Target, a MoaD/ThiS family protein from a Thermoproteota archaeon: MPKARAKFIGRLKEILGKEMEFETPITLRALIEGFPDEAKRLIYRKGRINVIIMINNKPIEEFGGLSAVIKENDVIDFIPPIGGG

Starting design, a 94-residue minibinder: SSPRVLETIGEIGDKMAEIMKANGVSDAVINQLKNLFKRFIKNLAAPEIDKKEEQSIIDTFDDLIKKLKAEGQPNFAPVILRLKGQFVDHVASL

Backbone model:
């Protein structure tokens, strides 16, 4: 089965672990919608992305943001915001 | 709580530097970002910020964006803008 990986640091790592593997293809939006509510509350603020997300070391803005299609062997980095205790 | 927040910010800085290096961003620009993270961390711990230092940090974010564009890396501009926004939001909360 074709798969990709997501990597997490900070508070997201505490909720989701350092890394997860998942089946592809999948949109970034659909991937995140499968996360626990606690993780989604950190990722979204007022319905908008509140974290930095990279696909293969490129910002998601290059791929249409949440509409980005994640493909086999992609590596997704989720980087939480600075600040907020 | 404070040691964990600082550890997380360190992880963010290291990850950003790693990503930028993988994209061919120059060491000079990466080092400028690393230094900016150190200044940001110092100000997160402080109850107030000197107005001159605040403006200097804002100017440095803007300079990073210009340098990234000049190096053919405009794709990082939105990322730097997000970090700048986090700093501005922090100062506004003081």
């Amino acid at each position: 089965m074709p798969k990709a990986r997501a990597k997490f640091i900070g508070r997201l790592k505490e909720i989701l672990g350092k890394e997860m593997e998942f089946e592809t293809p999948i949109t970034l939006r659909a991937l995140i919608e499968g996360f626990p509510d606690e993780a989604k509350r950190l990722i979204y603020r007022k319905g908008r992305i509140n974290v930095i997300i990279m696909i293969n070391n490129k910002p998601i803005e290059e791929f249409g943001g949440l509409s980005a299609v994640i493909k086999e062997n992609d590596v997704i980095d989720f980087i939480p915001p600075i600040g907020g205790g | 709580s404070s040691p964990r927040v600082l550890e997380t910010i360190g992880e963010i800085g290291d990850k950003m530097a790693e990503i930028m290096k993988a994209n061919g961003v120059s060491d000079a620009v990466i080092n400028q970002l690393k230094n900016l993270f150190k200044r940001f961390i110092k100000n997160l711990a402080a109850p107030e910020i000197d107005k001159k230092e605040e403006q200097s940090i804002i100017d440095t974010f803007d300079d990073l964006i210009k340098k990234l564009k000049a190096e053919g890396q405009p794709n990082f501009a939105p990322v730097i803008l997000r970090l700048k926004g986090q700093f501005v939001d922090h100062v506004a909360s003081l």

The site centers on hydrophobic residues in the target's strands, Ile52, Met54 and Ile79, and on the adjoining loop of Pro80, Pro81 and Ile82. Polar and charged target residues border it, including Lys13, Glu14, Asn57, Glu62 and Asp77. The binder covers this surface mainly with helices 1 and 4, while phenylalanines from helix 2 reach the target's Ile82.

All structures and outcomes here are computed rather than measured, with each mutation's effect inferred from how a structure prediction model rates the interface. Each variant mutates the binder and is compared with the template, meaning the highest-ranked design at that point. The starting design is the first template.

## Variant 1: E11Y

E11Y, in helix 1, is predicted to bind far worse. The binder's Glu11 rests against the target's Ile9, hydrogen bonds to the backbone of Gly10 and forms a salt bridge with Lys13. Tyrosine keeps only the Ile9 contact, and the binder's Thr8, Ile12 and Lys15 also lose some packing. A bulky, neutral ring apparently cannot replace a carboxylate that helps hold the helix against this polar edge.

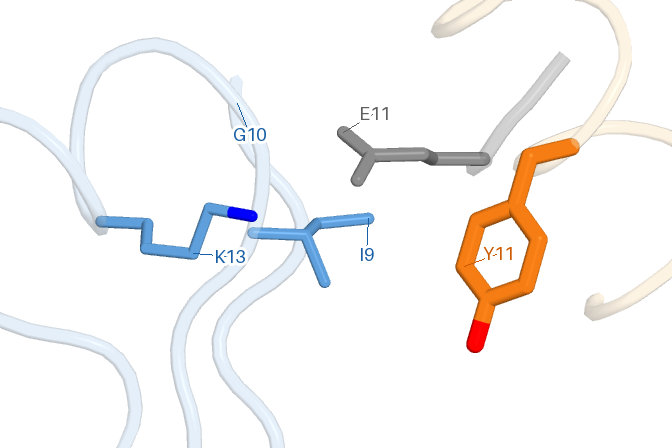
E11Y near the target's Ile9, Gly10 and Lys13, with the old side chain in gray, the new one in orange and target residues in blue. The close-ups each come from a single predicted structure, whose polar contacts are dashed; the discussion ignores those that don't recur across predictions.

## Variant 2: I12L

At the next position in helix 1, I12L has a strongly negative predicted effect. The binder's Ile12 fits against the target's Ile79, Pro80 and Ile82, whereas leucine reaches the isoleucines but misses Pro80. Since the side chains match in size and are similarly hydrophobic, shape is the likely cause. Isoleucine branches closer to the backbone and may fill this space more closely.

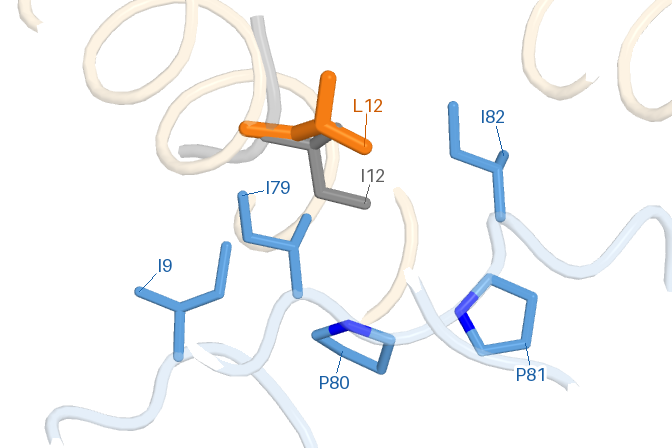
I12L beside the target's Ile79, Pro80 and Ile82.

## Variant 3: F37M

The helix 2 mutation F37M comes out behind in the prediction. Both phenylalanine and methionine lie against the target's Ile82, so the contacts alone do not explain the drop. A broad, rigid ring may enclose that residue, or support the binder's own core, better than a flexible chain.

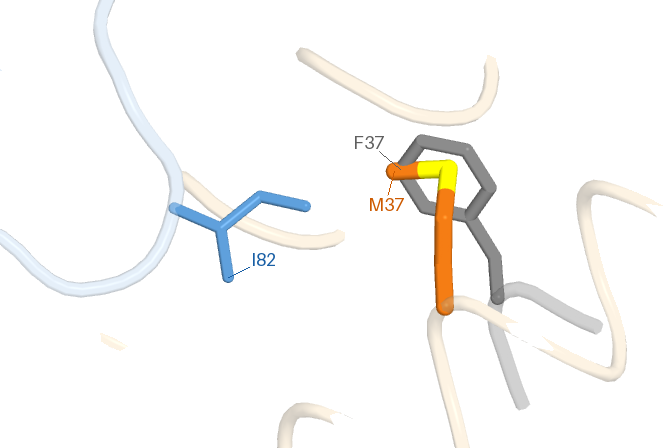
F37M next to the target's Ile82.

## Variant 4: Q86K

Q86K, in helix 4, is computed to be unfavorable. The binder's Gln86 touches the target's Pro81 and hydrogen bonds to the backbone of Ile82. Lysine gives up both interactions and simply leans on Ile82. Its long, positively charged side chain seems poorly matched to the backbone of this loop.

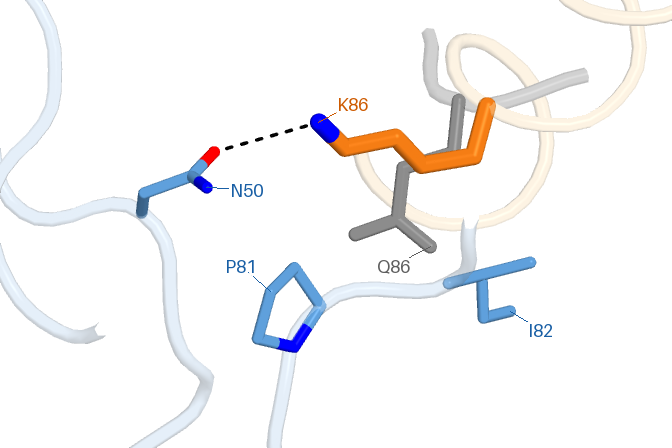
Q86K with the target's Asn50, Pro81 and Ile82.

## Variant 5: Q86D

With Q86D at the same position, the design is predicted to bind better. Aspartate retains the contact with the target's Pro81 and the hydrogen bond to the Ile82 backbone, and adds packing against Ile82. Nearby, the binder's Arg82 shifts its hydrogen bonding from the target's Ile49 to Asn50, while the binder's Ile12 loses touch with the target's Pro80.

The short carboxylate may let helix 4 settle more snugly against the loop, though the rearrangement around it could also contribute. Q86D is carried forward into the template.

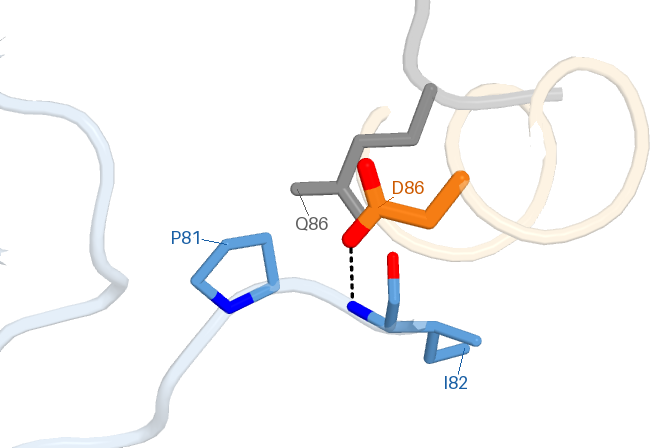
Q86D beside the target's Pro81 and Ile82.

## Variant 6: M16K

M16K, in helix 1, makes the design far less likely to bind, by the model. In the template, Met16 only grazes the target's Met54 and Ile79. With lysine, the model cannot place the binder reliably, so there are no new contacts to interpret. A plausible cause is the cost of burying a charge against a hydrophobic patch, which can be high even where the original side chain makes little contact.

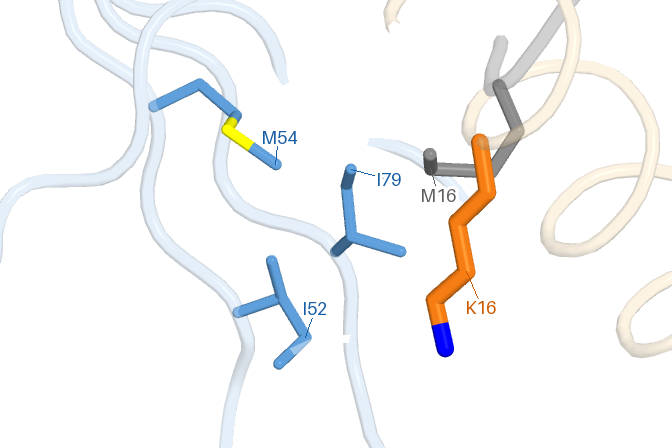
M16K with the target's Ile52, Met54 and Ile79.

## Variant 7: E7N

E7N, early in helix 1, leaves predicted binding about the same. Neither glutamate nor asparagine makes a lasting contact with the target, and the binder's Arg4 merely loses some packing against the target's Glu14. The negative charge at position 7 appears dispensable. The template keeps Glu7.

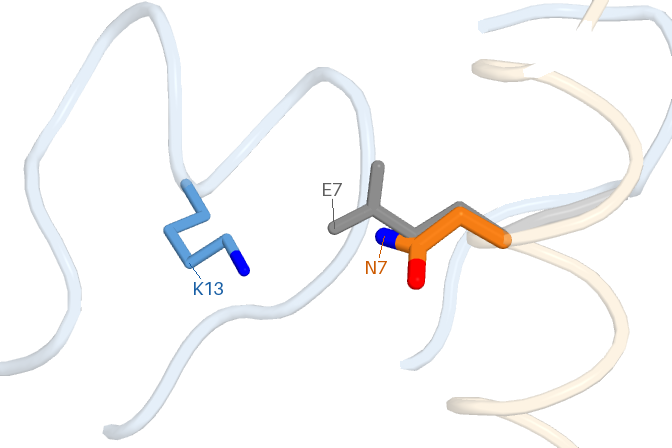
E7N near the target's Lys13.

## Variant 8: I12F

I12F, in helix 1, is computed to be highly unfavorable. In the current template, Ile12 contacts the target's Ile9 and Ile79. Phenylalanine keeps Ile79, loses Ile9 and reaches Ile52 and Ile82. Meanwhile, in helix 4, the binder's Val79 comes away from the target's Met54, and its Leu83 from the target's Ile52. The larger ring seems to make its own contacts at the expense of the neighboring helix.

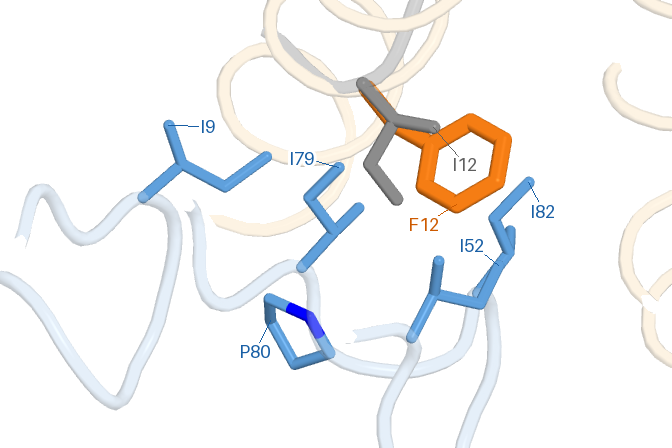
I12F among the target's Ile9, Ile52, Ile79 and Ile82.

## Variant 9: E7D

The predicted effect of E7D is neutral. Aspartate preserves the charge on a shorter side chain and, like glutamate, forms no persistent interaction with the target. Together with E7N, this suggests that neither length nor charge matters much among these polar residues at position 7. The template is unchanged.

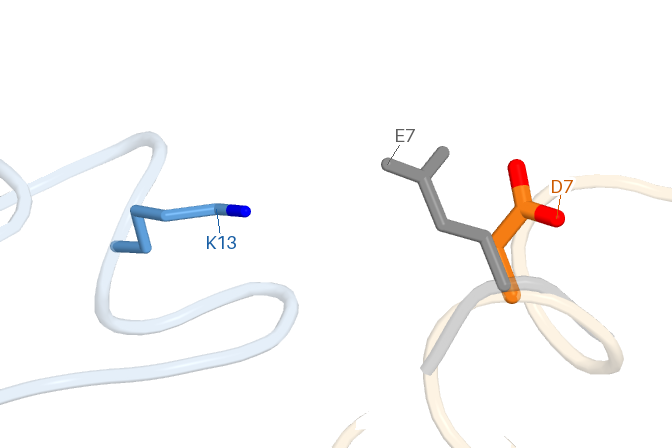
E7D near the target's Lys13.

## Variant 10: D86A

D86A, in helix 4, is predicted to bind worse than the template. Alanine still touches the target's Ile82, but it loses Pro81 and has no side-chain group to hydrogen bond with the loop backbone. Small size alone therefore seems insufficient. Both lysine and alanine lack the loop interactions that glutamine and aspartate share, and Asp86 stays.

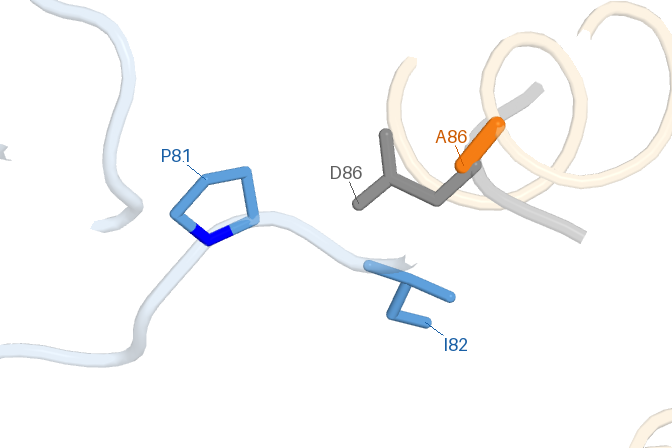
D86A beside the target's Pro81 and Ile82.

## Variant 11: I12M

Back in helix 1, I12M comes out behind in the prediction. Methionine keeps the contact with the target's Ile79 and trades Ile9 for Ile82. Helix 4 adjusts too: the binder's Asn75 and Phe76 gain packing, while its Arg82 leaves the target's Ile52.

The penalty is milder than with leucine or phenylalanine, perhaps because a flexible chain adapts more easily. All three replacements are hydrophobic, which suggests that this position depends on the particular shape of isoleucine.

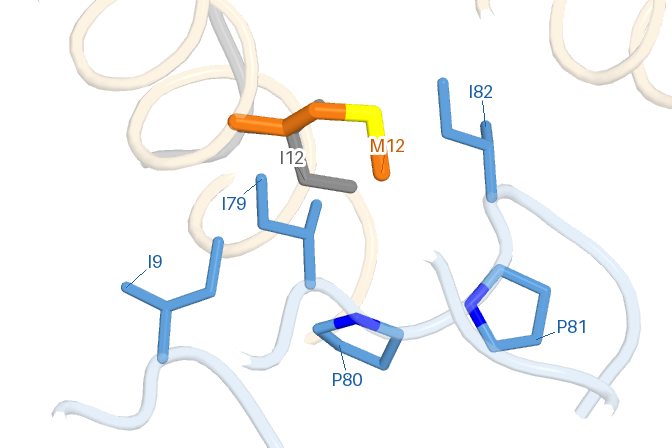
I12M among the target's Ile9, Ile79 and Ile82.

## Variant 12: V5T

With V5T, near the start of helix 1, the design is about as likely to bind as the template, by the model. Valine and the similarly shaped threonine both just brush the target's Gly83. The added hydroxyl probably costs little at such a peripheral position. Val5 is retained.

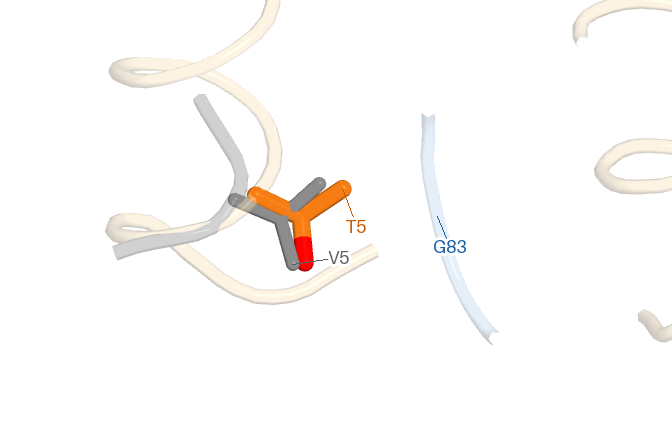
V5T next to the target's Gly83.

## Variant 13: N75S

N75S, in helix 4, comes out level in the prediction. The template's Asn75 makes only slight contact with the target's Pro59 and Glu62, while serine sits against both and hydrogen bonds to Glu62. The binder's Arg82 also swaps a hydrogen bond to the target's Asn50 for one to the Ile49 backbone. Hydrogen bonds at the rim compete with water, which may be why the closer contact brings no clear gain. The mutation is not kept.

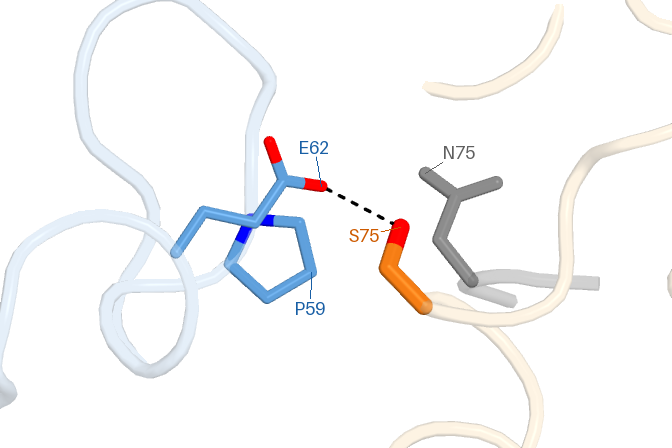
N75S with the target's Pro59 and Glu62.

## Variant 14: N43L

For N43L, in helix 2, the predicted effect is positive. Neither residue is in steady contact with the target, and no contacts change elsewhere, so the interface offers no direct explanation. Leucine favors helices more than asparagine does, and it may stabilize the binder's fold. N43L joins Q86D in the template.

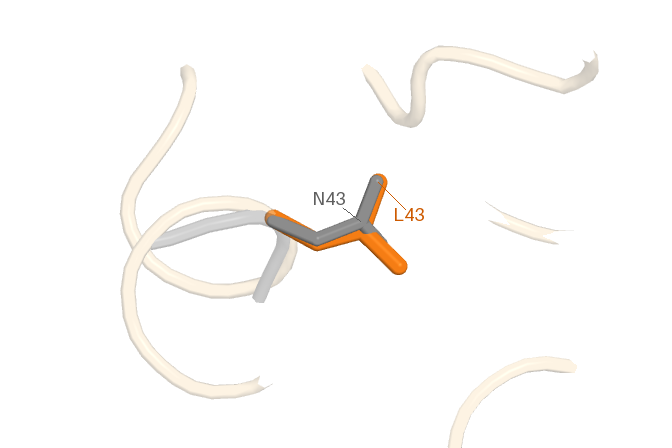
N43L in the binder, with no target residue close enough to be drawn.

## Variant 15: I19M

The helix 1 mutation I19M is computed to be unfavorable. The binder's Ile19 lies against the target's Met54 and Asn57, and methionine keeps these contacts while extending to Asp77 and Ile79. In helix 4, the binder's Phe76 gains packing against the target's Met54, and its Val79 shifts from Met54 to the target's Pro59. The wider reach may fail to repay the cost of ordering a flexible chain, but the contacts do not settle the cause.

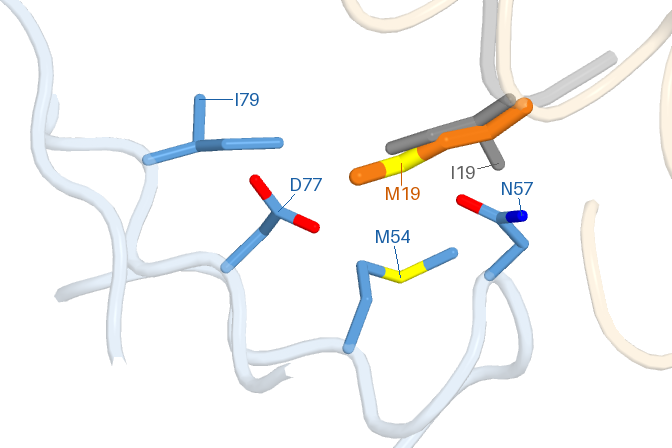
I19M with the target's Met54, Asn57, Asp77 and Ile79.

## Variant 16: F76L

F76L, in helix 4, comes out ahead in the prediction. Phenylalanine and leucine both only skim the target's Met54 and Asn57. Around them, the binder's Val79 moves from the target's Met54 to Pro59, and its Arg82 loses packing against the target's Asn50.

The smaller side chain may let the helix seat more comfortably. However, the same Val79 shift accompanies the unfavorable I19M, so it cannot by itself explain the gain. The template now carries N43L/F76L/Q86D.

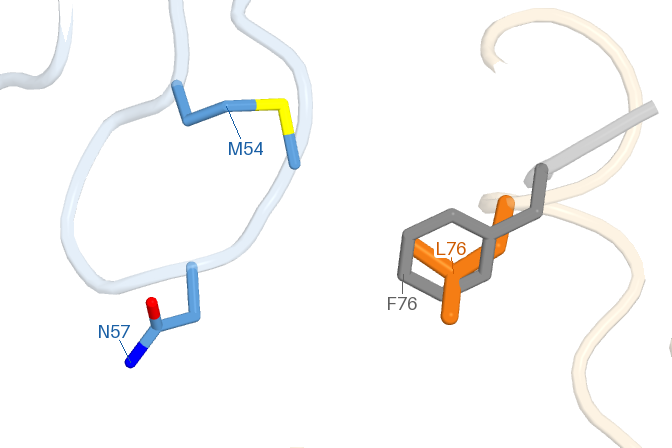
F76L near the target's Met54 and Asn57.

## Variant 17: T60D

T60D, in helix 3, makes no appreciable difference to predicted binding. Neither threonine nor aspartate engages the target, although the binder's Arg82 regains its packing against the target's Asn50. The added charge is probably too far from the site to matter, and Thr60 remains.

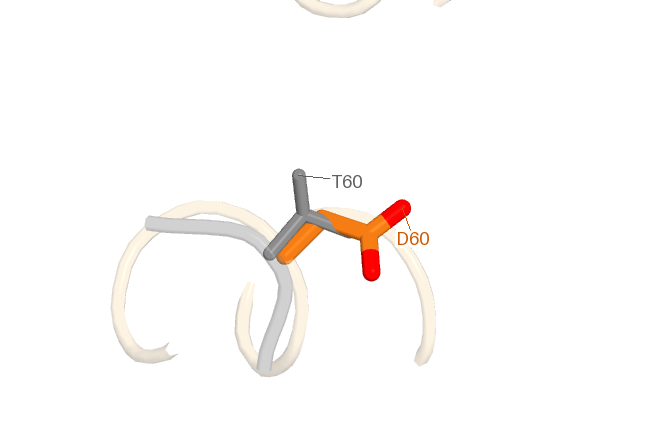
T60D in the binder, with no target residue near enough to be shown.

## Variant 18: A22S

A22S, late in helix 1, is computed to be roughly neutral. The binder's Ala22 rests against the target's Asn57, and serine keeps that contact while adding a hydrogen bond to it. As with N75S, the new bond may do little more than replace one to water. The template keeps Ala22.

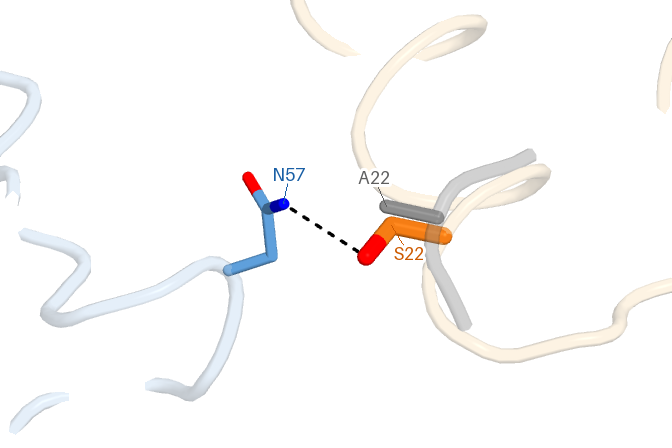
A22S beside the target's Asn57.

## The resulting design

The best design overall carries N43L/F76L/Q86D: SSPRVLETIGEIGDKMAEIMKANGVSDAVINQLKNLFKRFIKLLAAPEIDKKEEQSIIDTFDDLIKKLKAEGQPNLAPVILRLKGDFVDHVASL

It is predicted to bind far better than the starting design, and its interface is modelled with confidence.

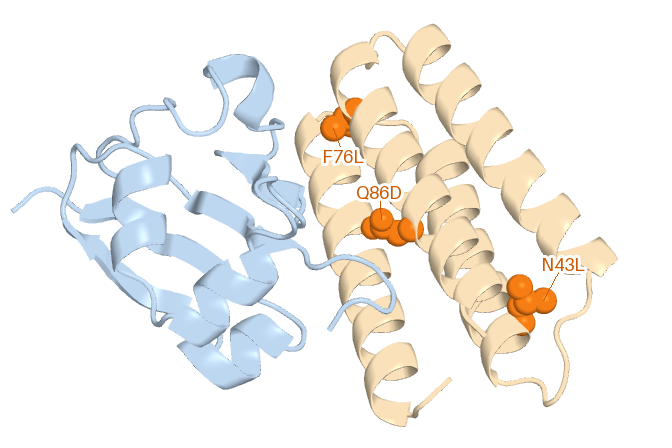
The whole final complex, with the target in pale blue, the binder in pale orange and the side chains changed by N43L/F76L/Q86D as orange spheres.

The predictions favor a binder that covers the target's hydrophobic strands and Ile82 loop with closely fitting side chains. In the binder's helix 1, that means isoleucine at positions 12 and 19, a nonpolar residue such as methionine at 16, and Glu11 to meet the target's Lys13 and Gly10 backbone. In helix 2, the aromatic Phe37 is preferred to methionine. The binder's Ile9, Phe40, Val79 and Leu83 add hydrophobic contact, and its Arg4 and Lys15 pair with the target's Glu14 and Asp77, though no variant tests these positions.

At binder position 86, aspartate fares best of the residues tried. It still lies against the target's Pro81 and Ile82 in the final model, although its backbone hydrogen bond is no longer seen, so fit may matter as much as that bond. Leucine is favored at binder positions 43 and 76, probably for indirect reasons.

The predictions argue against a positive charge at binder position 16 or 86, against replacing Glu11 with tyrosine or trimming Asp86 to alanine, and against treating hydrophobic residues as interchangeable at 12, 19 or 37. Small polar changes at 5, 7, 22, 60 and 75 are tolerated, but bring no predicted gain even when they add a hydrogen bond.